# Mutating an antibody Fv against a halocyanin domain-containing protein

The target, a halocyanin domain-containing protein from Halobacteria: MYKTITSGRGNDYGNENETFDGWLDDVNNYTGVVDKMDVEQPEVVVGAEGNRGSFAFEPAAIKVSRGTTVKWVWTGEGGYHNVVDEGSSFESDLVQEEGSTFTHTFDSSGVYKYACTPHEALGMKGVIVVE

The starting Fv, numbered sequentially along each chain: VH: QVQLQESGPGLVKPSETLSLTCTVSGFSVSDPWWSWIRQPPGKGLEWIGYIFDGIPITFHSPLKSRVTISVDTSKNQFSLKLSSVTAADTAVYYCAKVQQLRSESGTPNYAVVYWGQGTLVTVSS VL: DIQMTQSPSSLSASVGDRVTITCRASENIYNGLAWYQQKQGKAPKLLLYAASSLYDGVPSRFSGSGSGTDYTLTISSLQPEDFATYFCQHERRFPLTFGQGTKLEIK

Backbone model:
């Protein structure tokens, strides 16, 4: 059991994750938005275990401050992956090599839904919440 | 030179399984991105599913439970099975290769560059 | 799913005419659009990708333009071999979908 106590604007209900209009419904490693607001360069693993293979972004959803640079880091598992914003504000190449990286700096508030293009149908999707 | 050739029966009875094979030369089927696309007579093109990096993926909701896509790397082939067919499954079936292409801005884009010649499959008693 | 709507569904034109075919997406596709030519009884062939980039070997009379939801294929001077059906296709997210086609008949 857990609760959100900040500001009094509302509480996390523990069993309800933000759905982002159903974007993460098929993402089996999504367990909630991970708060990274105090992290200078949060990292997201590309090709993490999930979605019946190495077809996950881990964490699947993070929250960051405006001006944060997020770094995606490839495991080398699951074959080729990319990182592509639904709104086309960022797009990596398809890469498979372990230790490859991609970065993007988020200067505007909003919800950024992204996916690995070829593995989207398997649930390889993520979200960046920028506040 | 990349060549794709569909093979399989051109006539399938209702309720049976449509089965097609694509034989590939010029690329390995484990290379990124191979697809099955169909075109009912007089209608548009319809994406069935694809193979990416050797992994078959299907995504069209009405077809998903009936579609099996498989790969045989030893023969450099990939295959489509569509179960429980009806007359609505009558179409020309294409195997296809998707390529990454770069625009002037350097943005990667994905288009179907190589197509098989297509094979008509008719579902009829 | 992103829906692609082409206009017109058919047209007739003469050799030498300038021909314009349009494609509208149901949402912004950020120039992620390809055009294909399909002659009767044949597989489609890629003409353009990324809305305006001409694929290798395609004659320069073919060009593409547009942004957002609205895109255009132009043939600057129609040739007899351009008789075909033309399809647009978005590459924005799966499933990739095609427009319903525009049949171009040479008068």
């Amino acid at each position: 059991m857990y609760k959100t106590i900040t500001s009094g604007r509302g509480n996390d209900y523990g069993n309800e994750n933000e759905t982002f209009d159903g974007w993460l419904d098929d993402v089996n490693n999504y367990t909630g938005v991970v708060d990274k607001m105090d992290v200078e360069q949060p990292e997201v693993v590309v090709g993490a275990e999930g979605n019946r293979g190495s077809f996950a972004f881990e964490p699947a959803a993070i929250k960051v401050s405006r001006g944060t640079t997020v770094k995606w880091v490839w495991t080398g598992e699951g074959g080729y992956h990319n990182v592509v914003d639904e709104g086309s504000s960022f797009e990596s190449d398809l890469v498979q090599e372990e230790g490859s990286t991609f970065t993007h700096t988020f200067d505007s508030s909003g919800v950024y839904k992204y996916a690995c293009t070829p593995h989207e149908a398997l649930g390889m999707k993520g979200v960046i919440v920028v506040e | 030179q990349v060549q794709l050739q569909e093979s399989g029966p051109g006539l399938v009875k209702p309720s049976e399984t449509l089965s097609l094979t694509c034989t590939v030369s010029g690329f390995s089927v484990s290379d990124p991105w191979w697809s099955w696309i169909r075109q009912p007579p007089g209608k548009g093109l319809e994406w069935i599913g694809y193979i990416f990096d050797g992994i078959p993926i299907t995504f069209h909701s009405p077809l998903k439970s009936r579609v099996t896509i498989s790969v045989d790397t030893s023969k450099n082939q990939f295959s489509l099975k569509l179960s429980s067919v009806t007359a609505a499954d009558t179409a020309v079936y294409y195997c296809a290769k998707v390529q990454q292409l770069r625009s002037e801005s350097g943005t990667p884009n994905y288009a179907v560059v190589y197509w098989g010649q297509g094979t008509l499959v008719t579902v009829s008693s | 799913d992103i829906q692609m709507t082409q206009s017109p569904s058919s047209l007739s034109a003469s050799v030498g005419d300038r021909v314009t075919i349009t494609c509208r997406a149901s949402e912004n596709i950020y120039n992620g659009l390809a055009w294909y030519q399909q002659k009767q009884g044949k597989a489609p062939k890629l003409l353009l990708y990324a809305a305006s980039s001409l694929y290798d070997g395609v004659p320069s009379r073919f060009s593409g333009s547009g942004s957002g939801t609205d895109y255009t294929l132009t043939i600057s001077s129609l040739q007899p071999e351009d008789f075909a059906t033309y399809f647009c296709q978005h590459e924005r997210r799966f499933p990739l979908t095609f427009g319903q086609g525009t049949k171009l008949e040479i008068k």

All structures and binding effects described here were predicted by computation, and none was measured.

## H:Q100Y/H:P108Y

Both mutations fell in CDR-H3 (H: and L: mark the binder's heavy and light chains, while target residues have no prefix). H:Q100 only grazed L94, and H:P108 rested against E91.

Modelled in complex with the target, the mutant was seemingly a stronger binder, and it became the parent sequence. H:Y100 settled against L94, while H:Y108 lay on D93 and hydrogen-bonded to it. Elsewhere, H:W33 picked up P118. The larger rings probably filled out the interface, although neither mutation was tested alone.

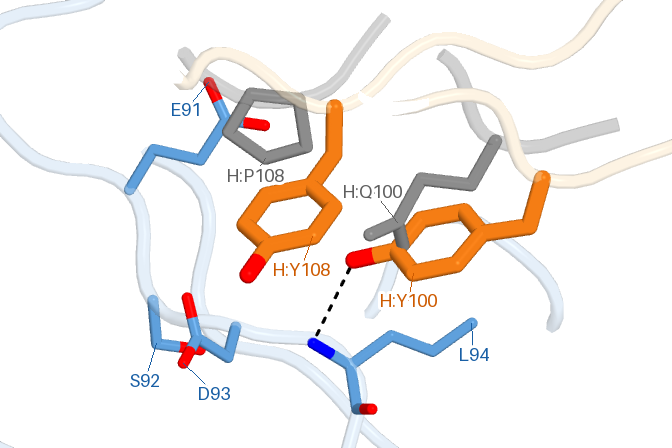
H:Q100Y/H:P108Y near E91, S92, D93 and L94, with old side chains in gray, new ones in orange and target residues in blue. Each close-up shows one of several predicted models, with close polar atoms joined by dashes; only those that persist from model to model count as bonds in the text.

## H:W33F/L:R92N

H:W33 in CDR-H1 leaned on P118. L:R92 in CDR-L3 touched S88 and hydrogen-bonded to the D85 backbone.

With these mutations, the binder was predicted to grip the target far worse, and the parent sequence was kept. No reliable binding mode emerged. Asparagine may be too short to replace arginine's hydrogen bond, but this mutant alone could not separate the two changes.

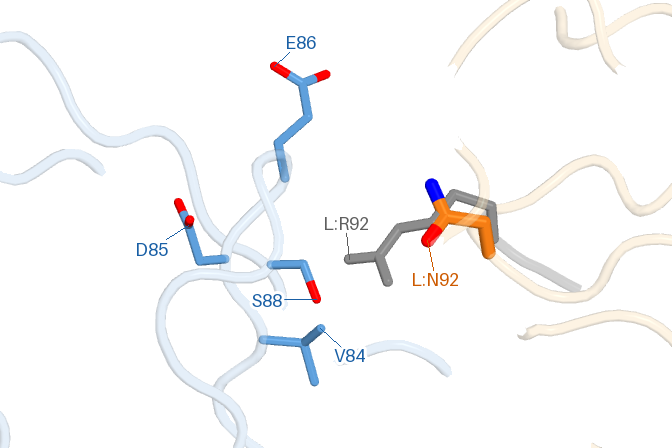
L:R92N, laid onto the parent's pose, near V84, D85, E86 and S88.

## H:F52L

H:F52 in CDR-H2 nestled among Y80, L94, P118 and H119.

In the leucine mutant, the binder's predicted hold on the target was far weaker, and the change was dropped. The complex could not be modelled with confidence. Leucine is also hydrophobic, so its shorter, branched shape may have been the problem.

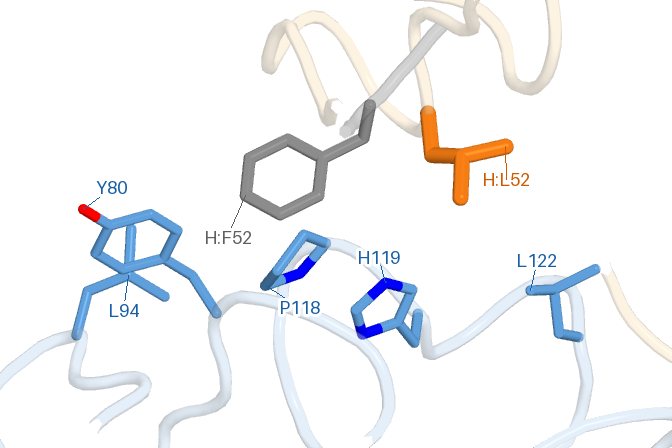
H:F52L among Y80, L94, P118, H119 and L122.

## H:Y50I/H:Y110M

H:Y50 in CDR-H2 lay against P118 and hydrogen-bonded to its backbone. H:Y110 in CDR-H3 hydrogen-bonded to N82 and touched T117.

The computed consequence for complex formation was a large loss, and neither mutation was kept. The binder's placement became uncertain. Both replacements removed a hydrogen-bonding hydroxyl along with a ring, and either could have been responsible.

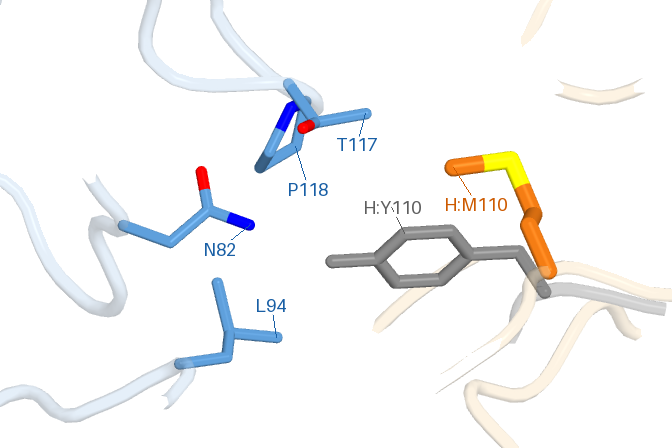
H:Y110M, overlaid on the parent's pose, near N82, L94, T117 and P118.

## H:W33K

This mutation put lysine in place of the CDR-H1 tryptophan that touched P118.

The modelled mutant appeared to be a far weaker binder and was set aside. It had no convincing pose, but a charged amine is plausibly a poor neighbor for proline's nonpolar ring.

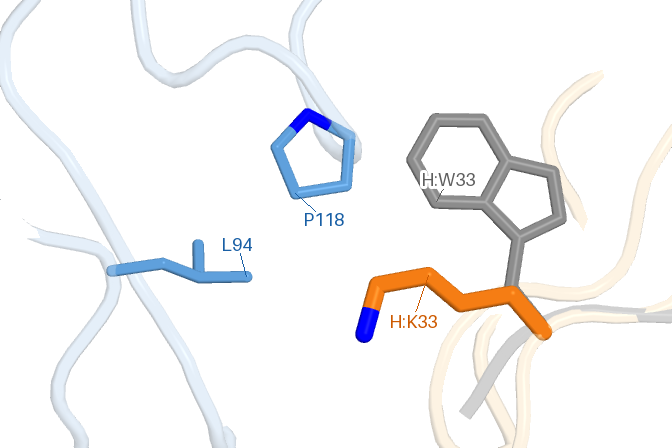
H:W33K, laid onto the parent's pose, beside L94 and P118.

## H:W33F

The same tryptophan beside P118 now became phenylalanine, with L:R92 left in place.

With H:W33F alone, the binder was predicted to grip the target better, and it became the parent sequence. H:F33 made no consistent target contact, and H:Y50 lost its hydrogen bond to P118. However, H:Y100 gained a hydrogen bond to the S92 backbone and contact with D93, while H:T107 reached E91. The smaller ring may have let CDR-H3 settle closer. This result also pointed to L:R92N as the damaging change in the earlier pair.

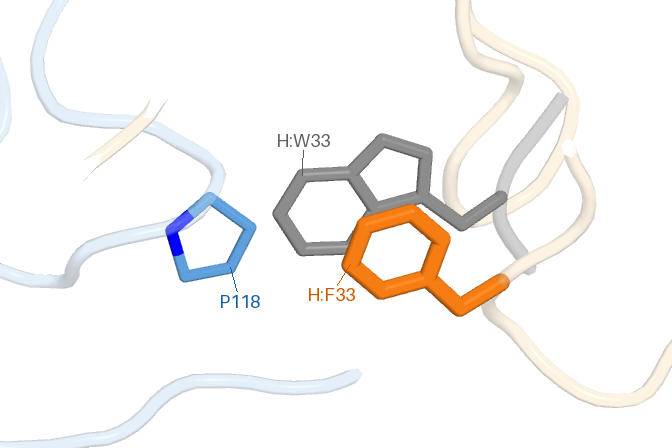
H:W33F next to P118.

## H:I57W/L:F94V

H:I57 in CDR-H2 touched P118, and L:F94 in CDR-L3 covered T117 and P118.

In this double mutant, the computed hold on the target was far weaker, so the parent sequence stood. No dependable complex was found. Adding bulk at one position near P118 while removing it at another may have spoiled the fit.

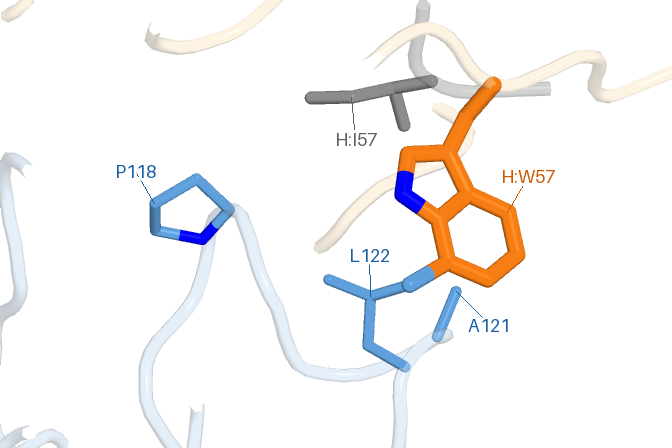
H:I57W near P118, A121 and L122.

## H:Y110R/L:Y30I

H:Y110 now hydrogen-bonded to both N82 and T117, while L:Y30 in CDR-L1 lay across G87 and S88.

The predicted effect on complex formation was a large loss, and the pair was discarded. Its geometry was too uncertain to interpret. Arginine can donate hydrogen bonds but differs from tyrosine in reach and charge, and isoleucine lacks a flat face to lay against glycine. Either could have mattered.

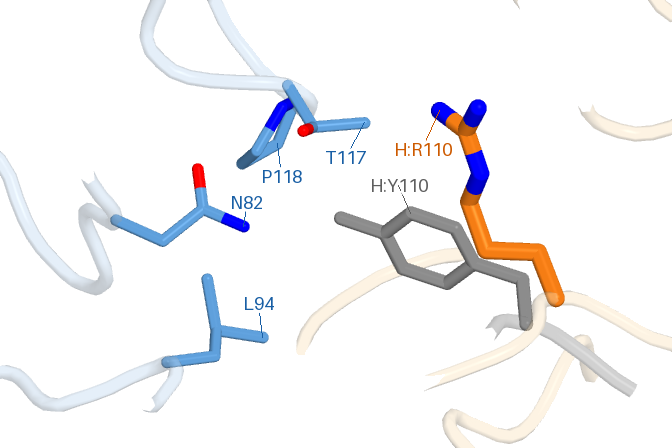
H:Y110R near N82, L94, T117 and P118.

## H:F52Q/H:Y108R

H:F52 contacted Y80, L94, P118 and H119, and H:Y108 ran along E91, S92 and D93.

Modelled with the target, this mutant looked like a far weaker binder and was not kept. H:Q52 touched Y80 and hydrogen-bonded to its backbone but gave up the other partners. H:R108 contacted V84, E91 and T117, with a backbone hydrogen bond to E91 but no salt bridge. H:Y100 also lost its bond to S92. The new polar contacts apparently did not repay the lost packing, though each mutation's share was unclear.

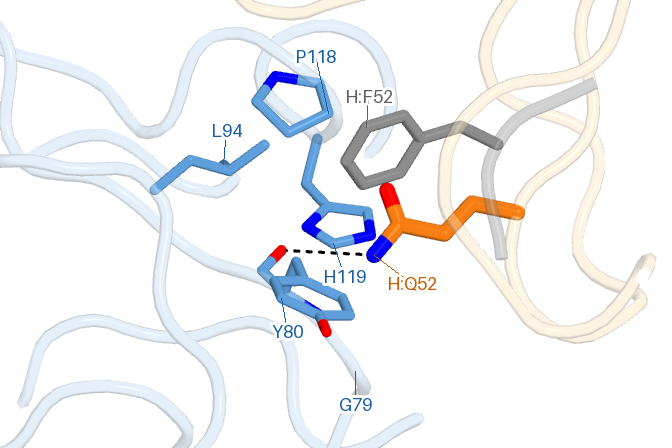
H:F52Q among G79, Y80, L94, P118 and H119.

## L:F94V

Valine replaced the CDR-L3 ring over T117 and P118, this time as a single mutation.

With L:F94V, the binder was expected to grip the target worse, and the parent sequence remained. L:V94 only brushed T117, E120 and A121, suggesting that it was too short to pack well. The loss was milder than with H:I57W/L:F94V, so the tryptophan had probably done additional harm.

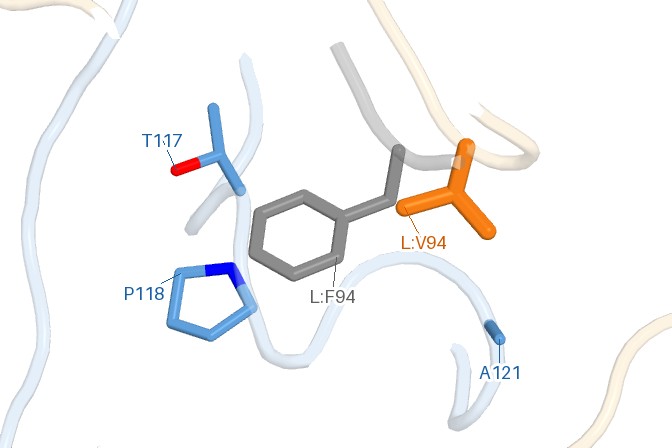
L:F94V beside T117, P118 and A121.

## L:F94Y

This mutation added a hydroxyl to the same ring resting on T117 and P118.

The binder's modelled hold was far weaker in this mutant, which was dropped. There were no trustworthy contacts to explain the result. The hydroxyl may have lacked room or been buried without a partner.

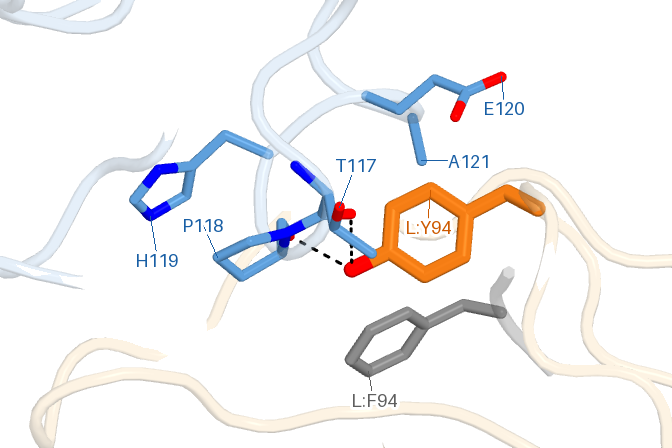
L:F94Y near T117, P118, H119, E120 and A121.

## H:Y100F/L:F94Y

H:Y100 hydrogen-bonded to N82 and the S92 backbone while lying against D93 and L94. Here it lost its hydroxyl, and L:F94, over T117 and P118, gained one.

For complex formation, the predicted result was a large loss, and the parent sequence was retained. No clear pose emerged. Because L:F94Y was already very damaging alone, this mutant said little about H:Y100F.

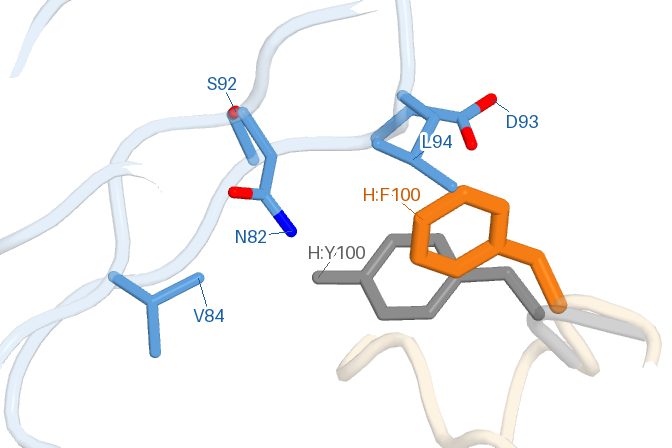
H:Y100F, overlaid on the parent's pose, near N82, V84, S92, D93 and L94.

## L:F94H

Histidine took the place of the phenylalanine facing T117 and P118.

In the model, this mutant seemed a far weaker binder, and it was set aside. It could not be placed reliably on the target. Together with valine and tyrosine, the smaller, more polar ring suggested that both size and nonpolar character mattered here.

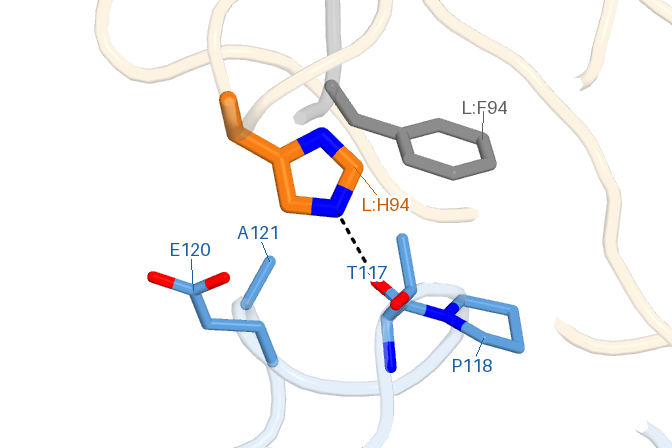
L:F94H beside T117, P118, E120 and A121.

## L:R93E

L:R93 in CDR-L3 formed a salt bridge with E120, and this mutation reversed its charge.

With L:R93E, the computed grip on the target was far worse, so the arginine stayed. L:E93 found no lasting partner, and H:T107 lost contact with E91. Glutamate probably turned an attraction into a repulsion on this acidic surface.

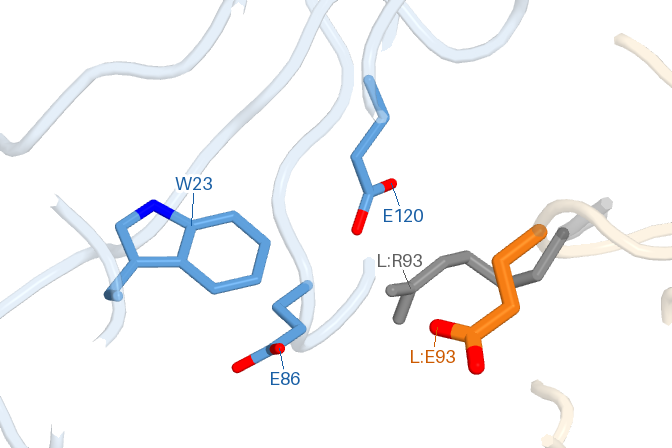
L:R93E with W23, E86 and E120.

## H:F52M/H:P56H

Both mutations were in CDR-H2. H:F52 sat among Y80, L94, P118 and H119, whereas H:P56 had no regular contact with the target.

In this mutant, the binder's predicted hold was stronger, and it became the parent sequence. H:M52 kept Y80, P118 and H119 but released L94. H:F33 now met L94 and P118, and H:D53 gained G79. Flexible, unbranched methionine may have fitted where leucine could not, while making room for H:F33. H:H56 made no steady contact, but replacing proline could have reshaped the loop, so the credit could not be assigned.

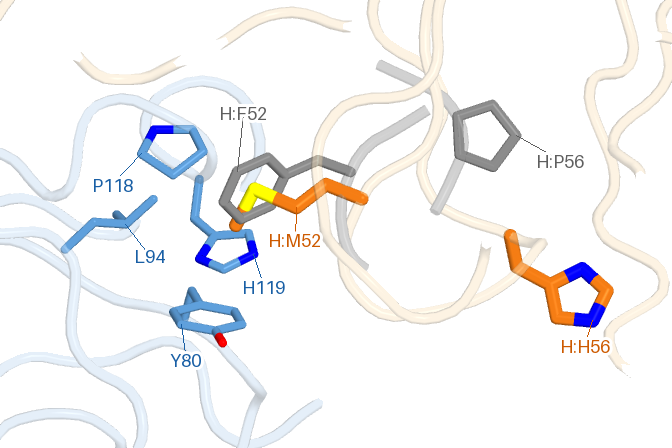
H:F52M/H:P56H with Y80, L94, P118 and H119.

## H:Y110K/L:F94G

H:Y110 hydrogen-bonded to N82 and T117 and leaned on the latter, while L:F94 covered T117 and P118.

The computed consequence for complex formation was a large loss, and the parent sequence was unchanged. No credible binding mode remained. Removing both rings around T117 probably cost packing as well as the tyrosine's hydrogen bonds.

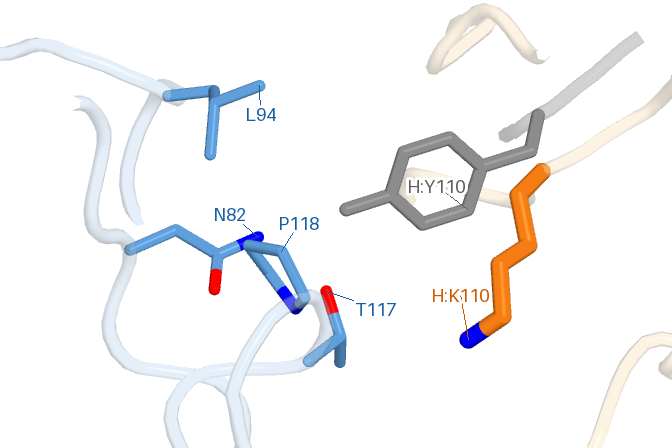
H:Y110K near N82, L94, T117 and P118.

## The final design

The best design carried H:W33F/H:F52M/H:P56H/H:Q100Y/H:P108Y, with the light chain unchanged: VH: QVQLQESGPGLVKPSETLSLTCTVSGFSVSDPFWSWIRQPPGKGLEWIGYIMDGIHITFHSPLKSRVTISVDTSKNQFSLKLSSVTAADTAVYYCAKVQYLRSESGTYNYAVVYWGQGTLVTVSS VL: DIQMTQSPSSLSASVGDRVTITCRASENIYNGLAWYQQKQGKAPKLLLYAASSLYDGVPSRFSGSGSGTDYTLTISSLQPEDFATYFCQHERRFPLTFGQGTKLEIK

It was predicted to bind far better than the starting Fv, with moderate confidence in the modelled interface.

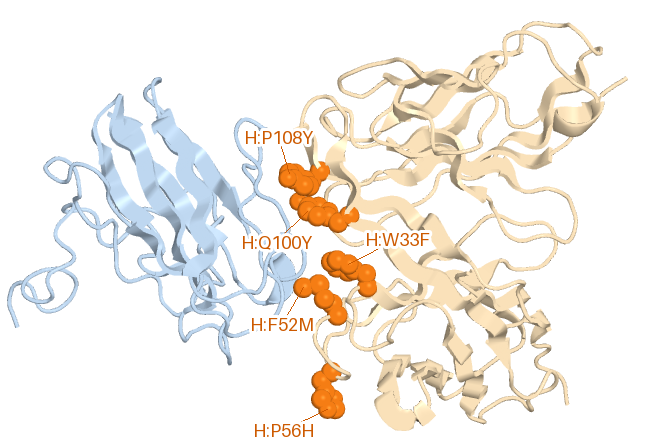
The final complex, with the target in pale blue, the binder in pale orange and the mutated side chains as orange spheres.

## What this target wants from a binder

The predictions favored well-fitted nonpolar side chains against Y80, L94, T117, P118 and H119, supplied by H:F33, H:M52 and L:F94. Phenylalanine beat tryptophan and lysine at H:33, and it beat valine, tyrosine and histidine at L:94. At H:52, methionine alongside H:H56 did best, whereas leucine did poorly.

Along N82 and the stretch from E91 to L94, the models favored tyrosines at H:100, H:108 and H:110, where a residue could both pack and hydrogen-bond. All three positions were tested only in double mutants. The acidic E91 and E120 suited arginines at L:92 and L:93, which formed salt bridges with them in the final model.

The predictions argued against reversing the charge at L:93, shortening L:R92, placing charge or extra bulk beside P118, and assuming that a conservative substitution is safe.